# Interface mutations in a minibinder against a DUF2384 protein

A phenylalanine on a target helix lies amid the modelled binding site on the DUF2384 domain-containing protein from Synechococcales, with a tryptophan, a leucine and several loops nearby. The binder is a helical miniprotein of 71 residues. All structures and outcomes here come from computation, not from measurement.

Target sequence: MAPAIPAPARDAAQEADLGQSFWQRATELGGLDEHQRLAAIEQGWSSSWLAALRQNLHLKPSELEPLVALSEATMARRTREQAALDLVASERLDRLMQVVSQAYGVFEQPGSTEAWLKAPHPLLHQASPLRHCRTAIGAGQVRRLLQALEQGAPV

Starting binder sequence: MSELEREARDAFEDVLAGHEGPFPDDAERYARLVFKHHFYVEGGNQYPPPEVRAEFIRHAAEAYREWRAAQ

Predicted structure:
Amino acid sequence: MAPAIPAPARDAAQEADLGQSFWQRATELGGLDEHQRLAAIEQGWSSSWLAALRQNLHLKPSELEPLVALSEATMARRTREQAALDLVASERLDRLMQVVSQAYGVFEQPGSTEAWLKAPHPLLHQASPLRHCRTAIGAGQVRRLLQALEQGAPV
Amino acid sequence: MSELEREARDAFEDVLAGHEGPFPDDAERYARLVFKHHFYVEGGNQYPPPEVRAEFIRHAAEAYREWRAAQ
């Protein structure tokens, strides 16, 4: 049997119309092994994920731009063309969605997950976890924080 | 009813109102979700002492069991 096309290459909006929620897709993305993640990044993530992120995390274009390293104009053009994203944007989306998936695993509710990702965090110098995802180092800090929360470290 | 019990039960109701399922069989597991929401989200990332955490979780779990039994 041929390998399935990784979820990031599929049209996220079209999957939502078929009944698969953004959070179900985030959970699936967190379950990908490294080979699958690399393949998806190399193929290019679907530009539909830009709209999916904005819609489900309630982000302005100006908030999404630094997360994916794309101007609003480029995001709009790629979305209209239904074009795959380049290597840089795809890698940044992969990194972001790994954090989103992990956070959802901890909080298990969309609203709580979004609120936590967007709220100032004292261990992140009052920056939000989402803001920290602008860099690989920052995303790593957020993932380690989520691991600590999952293990009950604040008990 | 103690202040902490009232707090835990109110937090349980808030989480329940926003929960679309599935509902776990393990009441302590659900109570830990209530705890995380209350202290890490609504409370702005607060980390109460272990005895407060344990008491909160106990009360939230009791609330969940009562709700489950009434379904």
């Amino acid at each position: 049997m041929a390998p399935a096309i990784p979820a990031p290459a599929r049209d996220a909006a079209q999957e939502a119309d078929l009944g698969q929620s953004f959070w179900q897709r985030a959970t699936e993305l967190g379950g990908l092994d490294e080979h699958q993640r690399l393949a998806a990044i190399e193929q290019g993530w679907s530009s539909s994920w830009l709209a999916a992120l904005r819609q489900n995390l309630h982000l302005k274009p100006s908030e999404l731009e630094p997360l994916v390293a794309l101007s609003e104009a480029t995001m709009a053009r790629r979305t209209r063309e239904q074009a795959a994203l380049d290597l840089v944007a795809s890698e940044r989306l992969d990194r972001l969605m790994q954090v989103v998936s992990q956070a959802y695993g901890v909080f298990e509710q969309p609203g709580s997950t979004e609120a936590w990702l967007k709220a100032p965090h004292p261990l992140l110098h009052q920056a939000s976890p989402l803001r920290h995802c602008r860099t690989a180092i920052g995303a790593g800090q957020v993932r380690r924080l989520l691991q600590a929360l999952e293990q009950g470290a604040p008990v | 009813m103690s202040e902490l019990e009232r707090e835990a039960r109110d937090a349980f109701e808030d989480v329940l109102a926003g929960h679309e399922g599935p509902f776990p069989d393990d009441a302590e597991r659900y109570a830990r979700l209530v705890f995380k929401h209350h202290f890490y989200v609504e409370g702005g990332n607060q980390y109460p002492p272990p005895e407060v955490r344990a008491e909160f979780i106990r009360h939230a779990a009791e609330a969940y069991r009562e709700w489950r039994a009434a379904q």

Binder helix 2 supplies most of the starting interface. Its Y40 and V41 rest against target F107, K36 hydrogen-bonds to the backbone of target V106, and H37 bonds to target S112. R29 forms a salt bridge with target E108, which L33 also contacts. In the following binder loop, N45 and Y47 both hydrogen-bond to target H121.

Residues numbered above 100 always belong to the target, and all mutations are in the binder. Each candidate is made from, and compared with, the best design so far, called the parent.

## Helix 2 and the loop that follows it

The first candidate, G18D+N45H+R53P, is predicted to weaken binding. In the parent, N45 hydrogen-bonds to target W116 and H121, while G18 and R53 only graze Q109 and G152, respectively. The candidate cannot be placed reliably on the target. Proline may distort helix 3, and histidine may fit poorly in place of asparagine, but the effects cannot be separated.

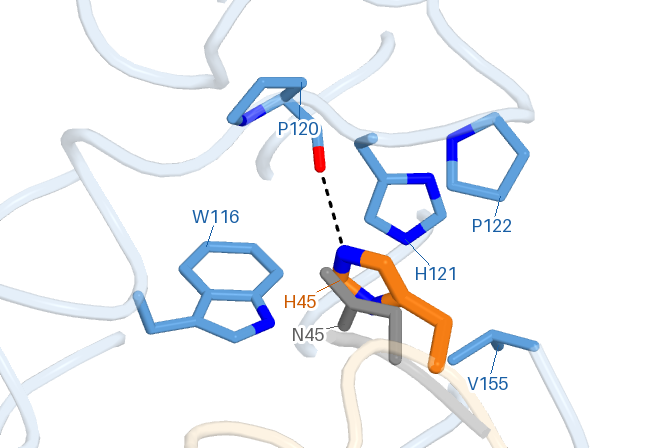
N45H near target W116, H121 and P122, with the old side chain in gray, the new one in orange and target residues in blue. Dashes in these pictures mark polar contacts in a single prediction; the discussion ignores those that don't recur across predictions.

R29K+V41R+Y47F is far inferior by the score. It alters the salt bridge partner of E108, puts a long, charged side chain where valine meets F107, and removes the hydroxyl that can bond to H121. No dependable bound arrangement emerges. Arginine against a nonpolar surface is a plausible cause, though it is not tested alone.

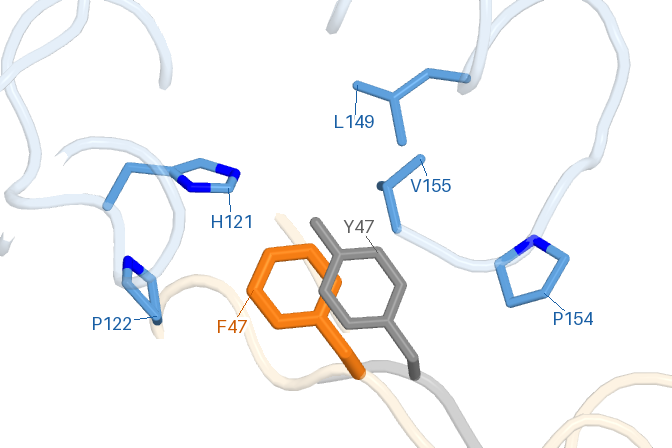
Y47F beside target H121, L149 and P154.

Y40F+V41A is computed to be unfavorable. Both original residues contact F107, with Y40 also reaching L149 and V41 reaching S112. The mutations trim a hydroxyl from one and two methyl groups from the other, and the binder's placement becomes uncertain. Looser packing around F107 could be responsible, through either change or both.

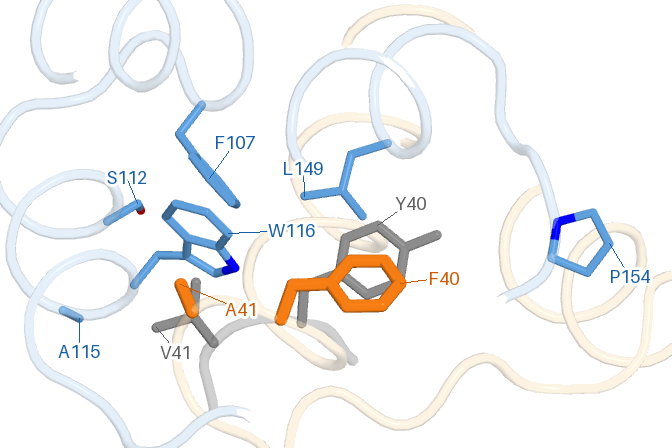
Y40F+V41A with target F107, S112, W116 and L149.

P50V leaves predicted binding essentially unchanged. Neither proline nor valine holds a persistent target contact from this position in helix 3, which fits the neutral result. The mutation is not retained.

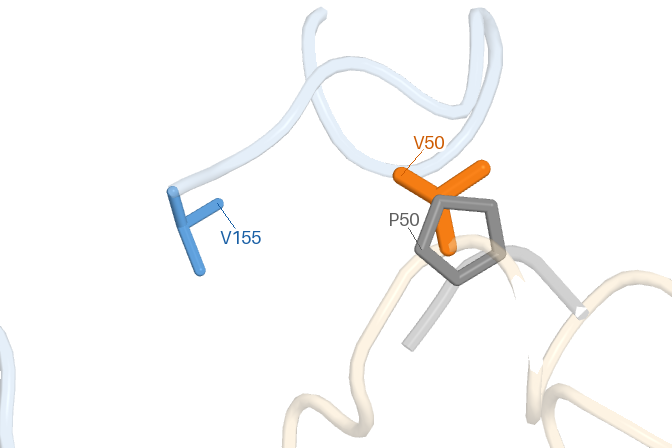
P50V near target V155.

V41Q is predicted to impair binding severely. Valine offers a compact, nonpolar surface to F107 and S112, whereas the glutamine candidate has no reliable docked position. Glutamine is longer, and its amide is costly to bury without hydrogen-bond partners. A snug hydrophobic fit at position 41 would explain this result and agrees with the candidates that carry arginine or alanine there.

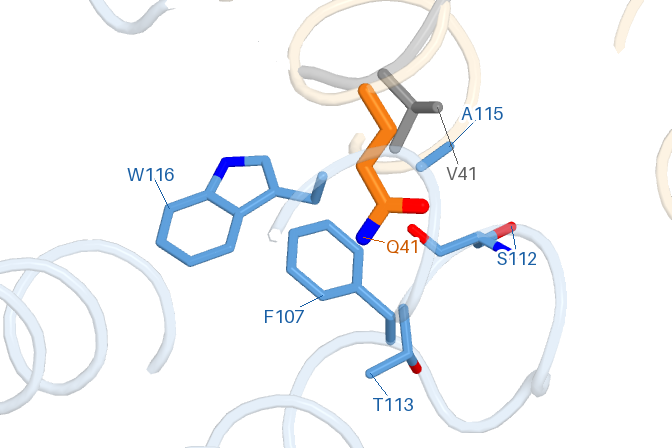
V41Q overlaid on the parent's pose, with target F107, S112, A115 and W116.

With N45A, the computed outcome is about the same as the parent's. Alanine gives up the hydrogen bonds to W116 and H121 but still lies against H121 and P122. Elsewhere, binder H19 and E20 gain contacts with the target's Q109–P110 segment, and V41 loses its contact with S112. The N45 bonds thus appear dispensable, or are offset by these shifts. Asparagine stays.

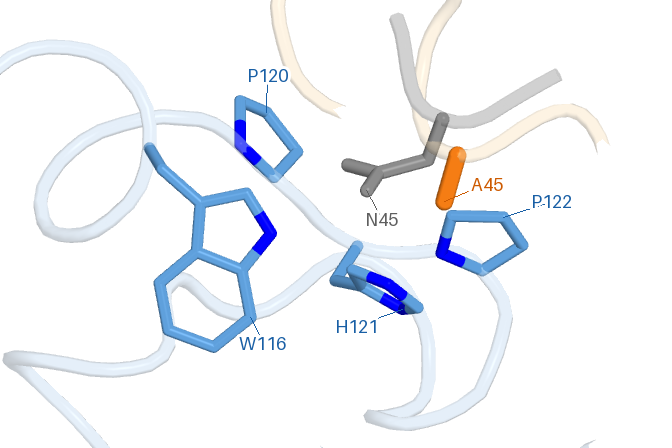
N45A next to target W116, H121 and P122.

## Around target E108 and Q109

L33F is predicted to diminish binding. Leucine in helix 2 sits against E108, and with phenylalanine the complex is no longer modelled with confidence. The rigid ring may be too bulky for the space beside this target loop. The starting design is still the parent.

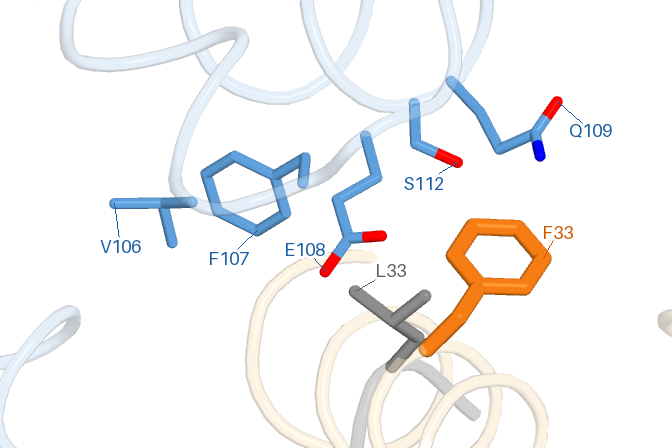
L33F facing target F107, E108 and Q109.

H19F is predicted to strengthen binding. Histidine, in the loop after helix 1, only brushes Q109, while phenylalanine settles against it. The more hydrophobic ring probably covers the glutamine side chain better and is easier to remove from water. This candidate becomes the parent.

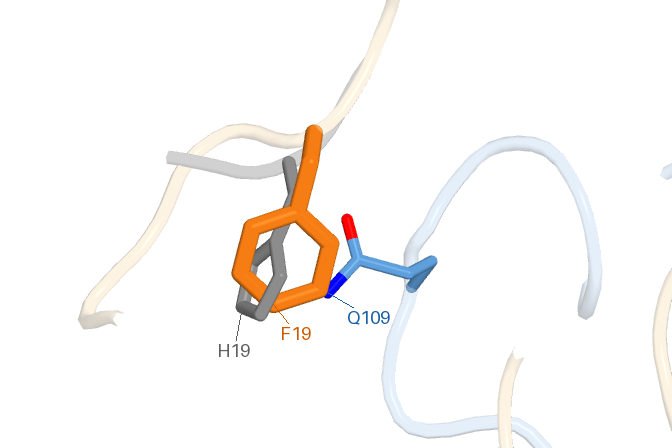
H19F beside target Q109.

Y30F makes no appreciable difference to the prediction. Although position 30 belongs to helix 2, neither ring engages the target consistently, so the hydroxyl has no evident interface role. The parent keeps its tyrosine.

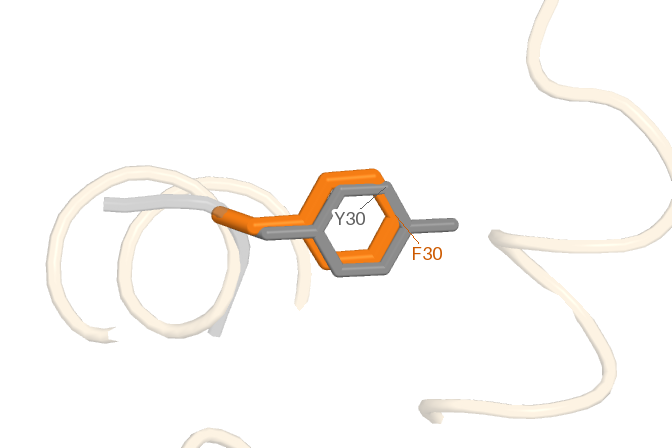
Y30F, with no target residue close enough to be drawn.

L33F+Y40A+R53N is computed to be highly unfavorable. In the parent, L33 meets E108, Y40 covers F107 and L149, and R53 now hydrogen-bonds to the backbone of G152. The candidate yields no trustworthy complex. L33F is already unfavorable alone, and removing the Y40 ring plausibly leaves a hydrophobic gap, but each mutation's share is unknown.

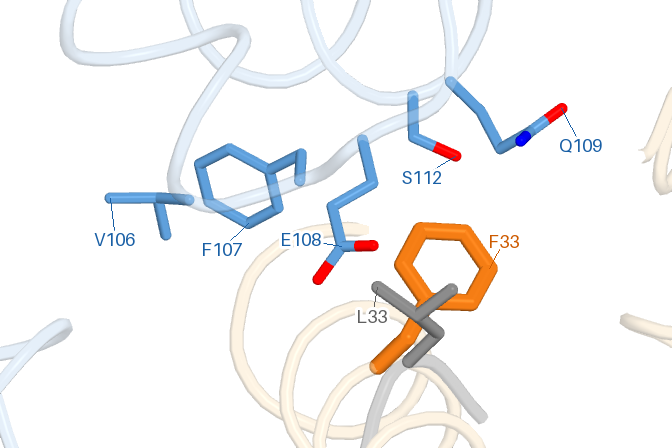
L33F, from the triple mutant, near target F107, E108 and Q109.

## The target's C-terminal segment

V15Y+L33Q+Y47F is superior by the score. The parent's Y47 bonds to H121 and contacts L149 and V155. F47 loses that bond and instead lies along A148, L149, G152, A153 and P154, a largely nonpolar stretch that suits a plain aromatic ring. Q33 preserves the E108 contact, Y15 in helix 1 skims Q109 and S112, and binder H37 gains packing against S112. The contacts change most at position 47, but no candidate isolates its contribution. All three mutations pass into the new parent.

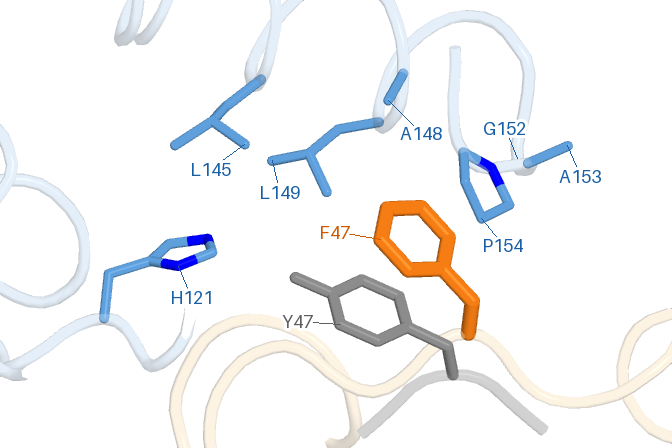
Y47F among target A148, L149, G152, A153 and P154.

Y15S+R53N is predicted to boost binding. Serine gives up the marginal contacts of Y15. On helix 3, asparagine replaces an arginine that scarcely reaches Q151 and G152, and it bonds to the G152 backbone and rests on P154. Binder I57 also meets P154, while F47 withdraws from G152, A153 and P154. Binder E20 gains a backbone hydrogen bond to Q109 and a contact with P110. The benefit could arise at either end of the interface, and both mutations are carried forward.

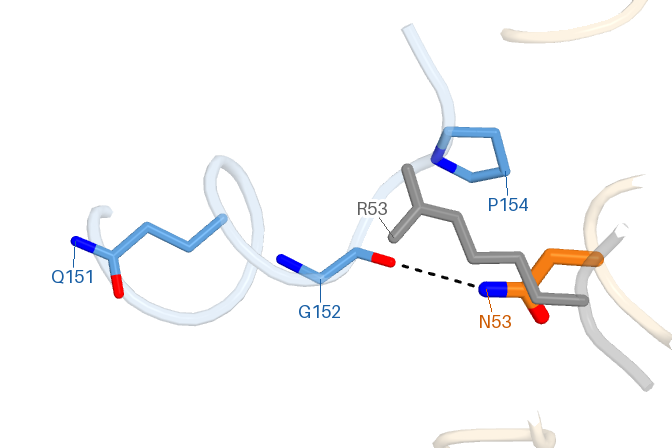
R53N with target Q151, G152 and P154.

N53T is computed to be favorable. Threonine makes no lasting target contact, so the bond to G152 disappears, as do the contacts of positions 53 and 57 with P154. F47, however, regains A153 and P154. One reading is that seating the ring on this segment is worth more than the exposed hydrogen bond. T53 enters the parent.

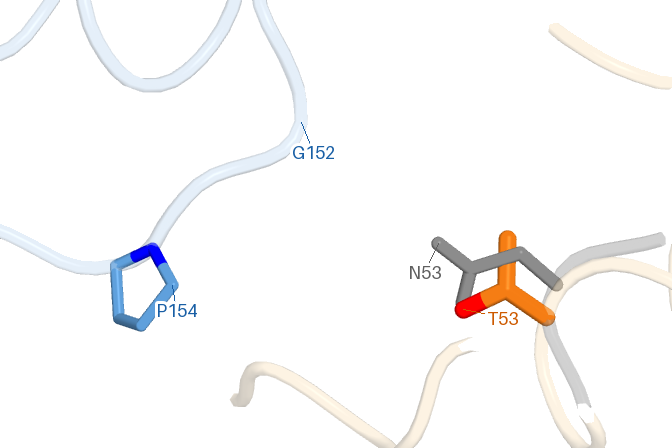
N53T near target G152 and P154.

T53R, which restores the starting residue, is neutral by the score. Arginine makes only a glancing contact with G152, where threonine has no stable one. Their similar standing suggests that the preceding gain owes more to removing asparagine than to any special property of threonine. T53 remains.

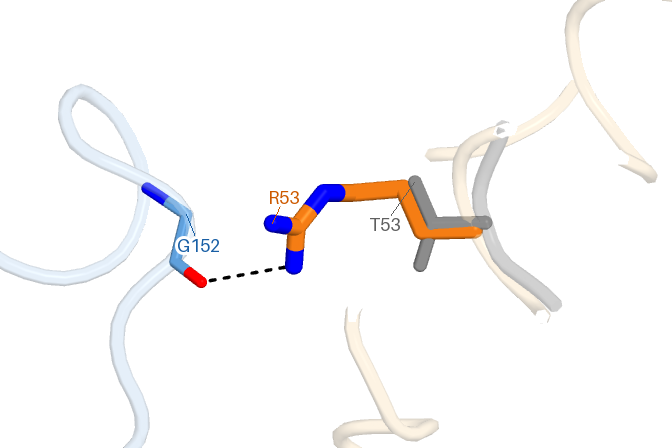
T53R beside target G152.

## The surface from target V106 to H121

K36G is predicted to weaken binding sharply. Lysine bonds to the V106 backbone and lays its aliphatic stem against V106 and F107. Glycine has no side chain for either role, and the model finds no convincing placement for the candidate. Because glycine also destabilizes helices, the loss may reflect a less stable helix 2 as well as missing contacts.

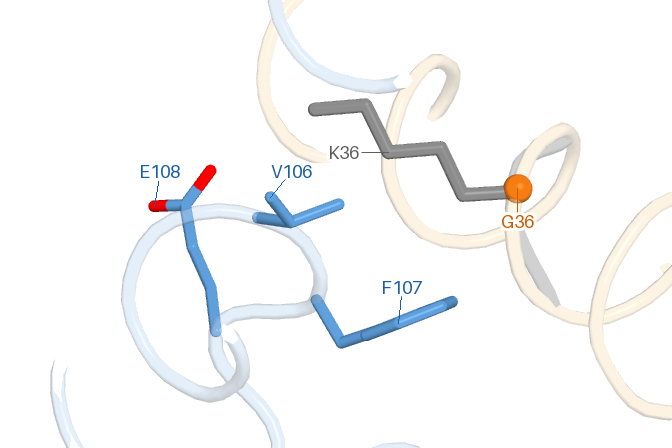
K36G overlaid on the parent's pose, with target V106, F107 and E108.

For N45I, predicted binding is level with the parent's. Isoleucine exchanges the hydrogen bonds to W116 and H121 for nonpolar contact with those residues and with L123 and L145. The exchange appears even and, together with N45A, marks this loop position as tolerant. The mutation is not adopted.

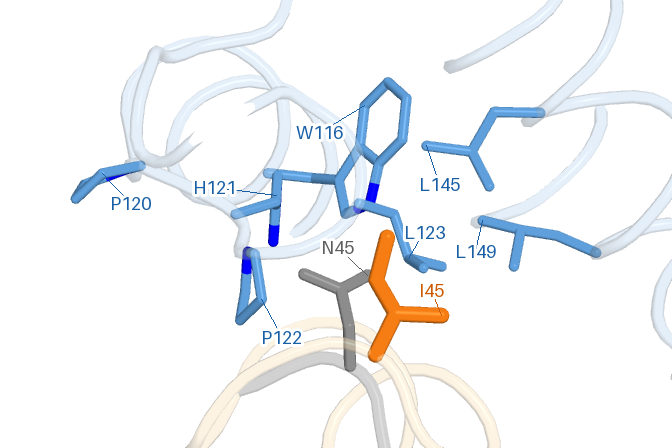
N45I among target W116, H121, L123 and L145.

Q33W is markedly inferior by the score. Glutamine lies against E108, whereas tryptophan contacts Q109 and forms hydrogen bonds to the F107 backbone and to S112. These new contacts do not explain the decline. Since phenylalanine is also unfavorable here, a large ring may disturb the seating of helix 2. Q33 is kept.

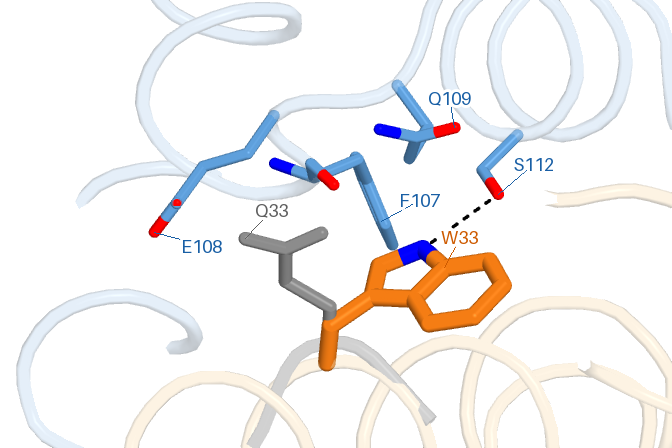
Q33W with target F107, E108, Q109 and S112.

## The interface as a whole

The best design overall is the candidate produced by N53T. It carries V15S+H19F+L33Q+Y47F+R53T relative to the starting design and is far superior to it by the score, with a confidently predicted interface.

Final binder sequence: MSELEREARDAFEDSLAGFEGPFPDDAERYARQVFKHHFYVEGGNQFPPPEVTAEFIRHAAEAYREWRAAQ

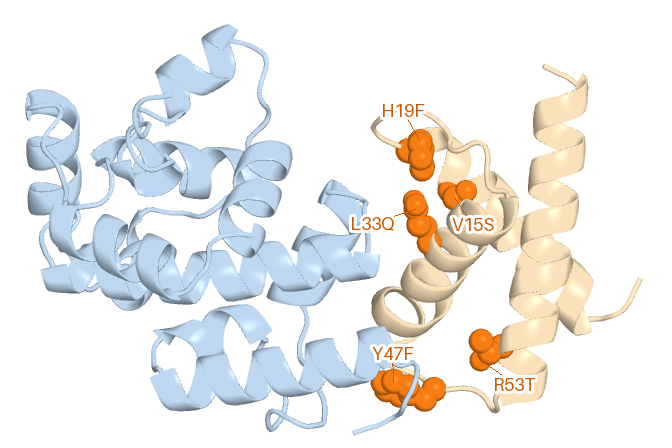
The final complex, with the target in pale blue, the binder in pale orange and the side chains that differ from the start as orange spheres.

The predictions favor a binder whose helix 2 fits closely around target F107. That means lysine at position 36 to reach the V106 backbone, a compact hydrophobic residue such as valine at 41 against F107 and W116, and probably tyrosine at 40 across F107 and L149, although that position is changed only in combination. Binder R29 and H37 supply polar links to E108 and S112, neither tested alone. Position 33 accommodates a medium-sized, flexible side chain such as leucine or glutamine.

On the flanks, the predictions favor phenylalanine at 19 against target Q109, with neighboring E20 contacting Q109 and P110. Phenylalanine at 47 appears to suit L149, A153 and P154, on less direct evidence. Positions 30, 45 and 50 tolerate the single mutations tried, and 53 does equally well with threonine or arginine. The changes to avoid, as computed, are large aromatic rings at 33, glycine at 36 and long polar side chains at 41, with further caution about trimming Y40 or placing proline at 53.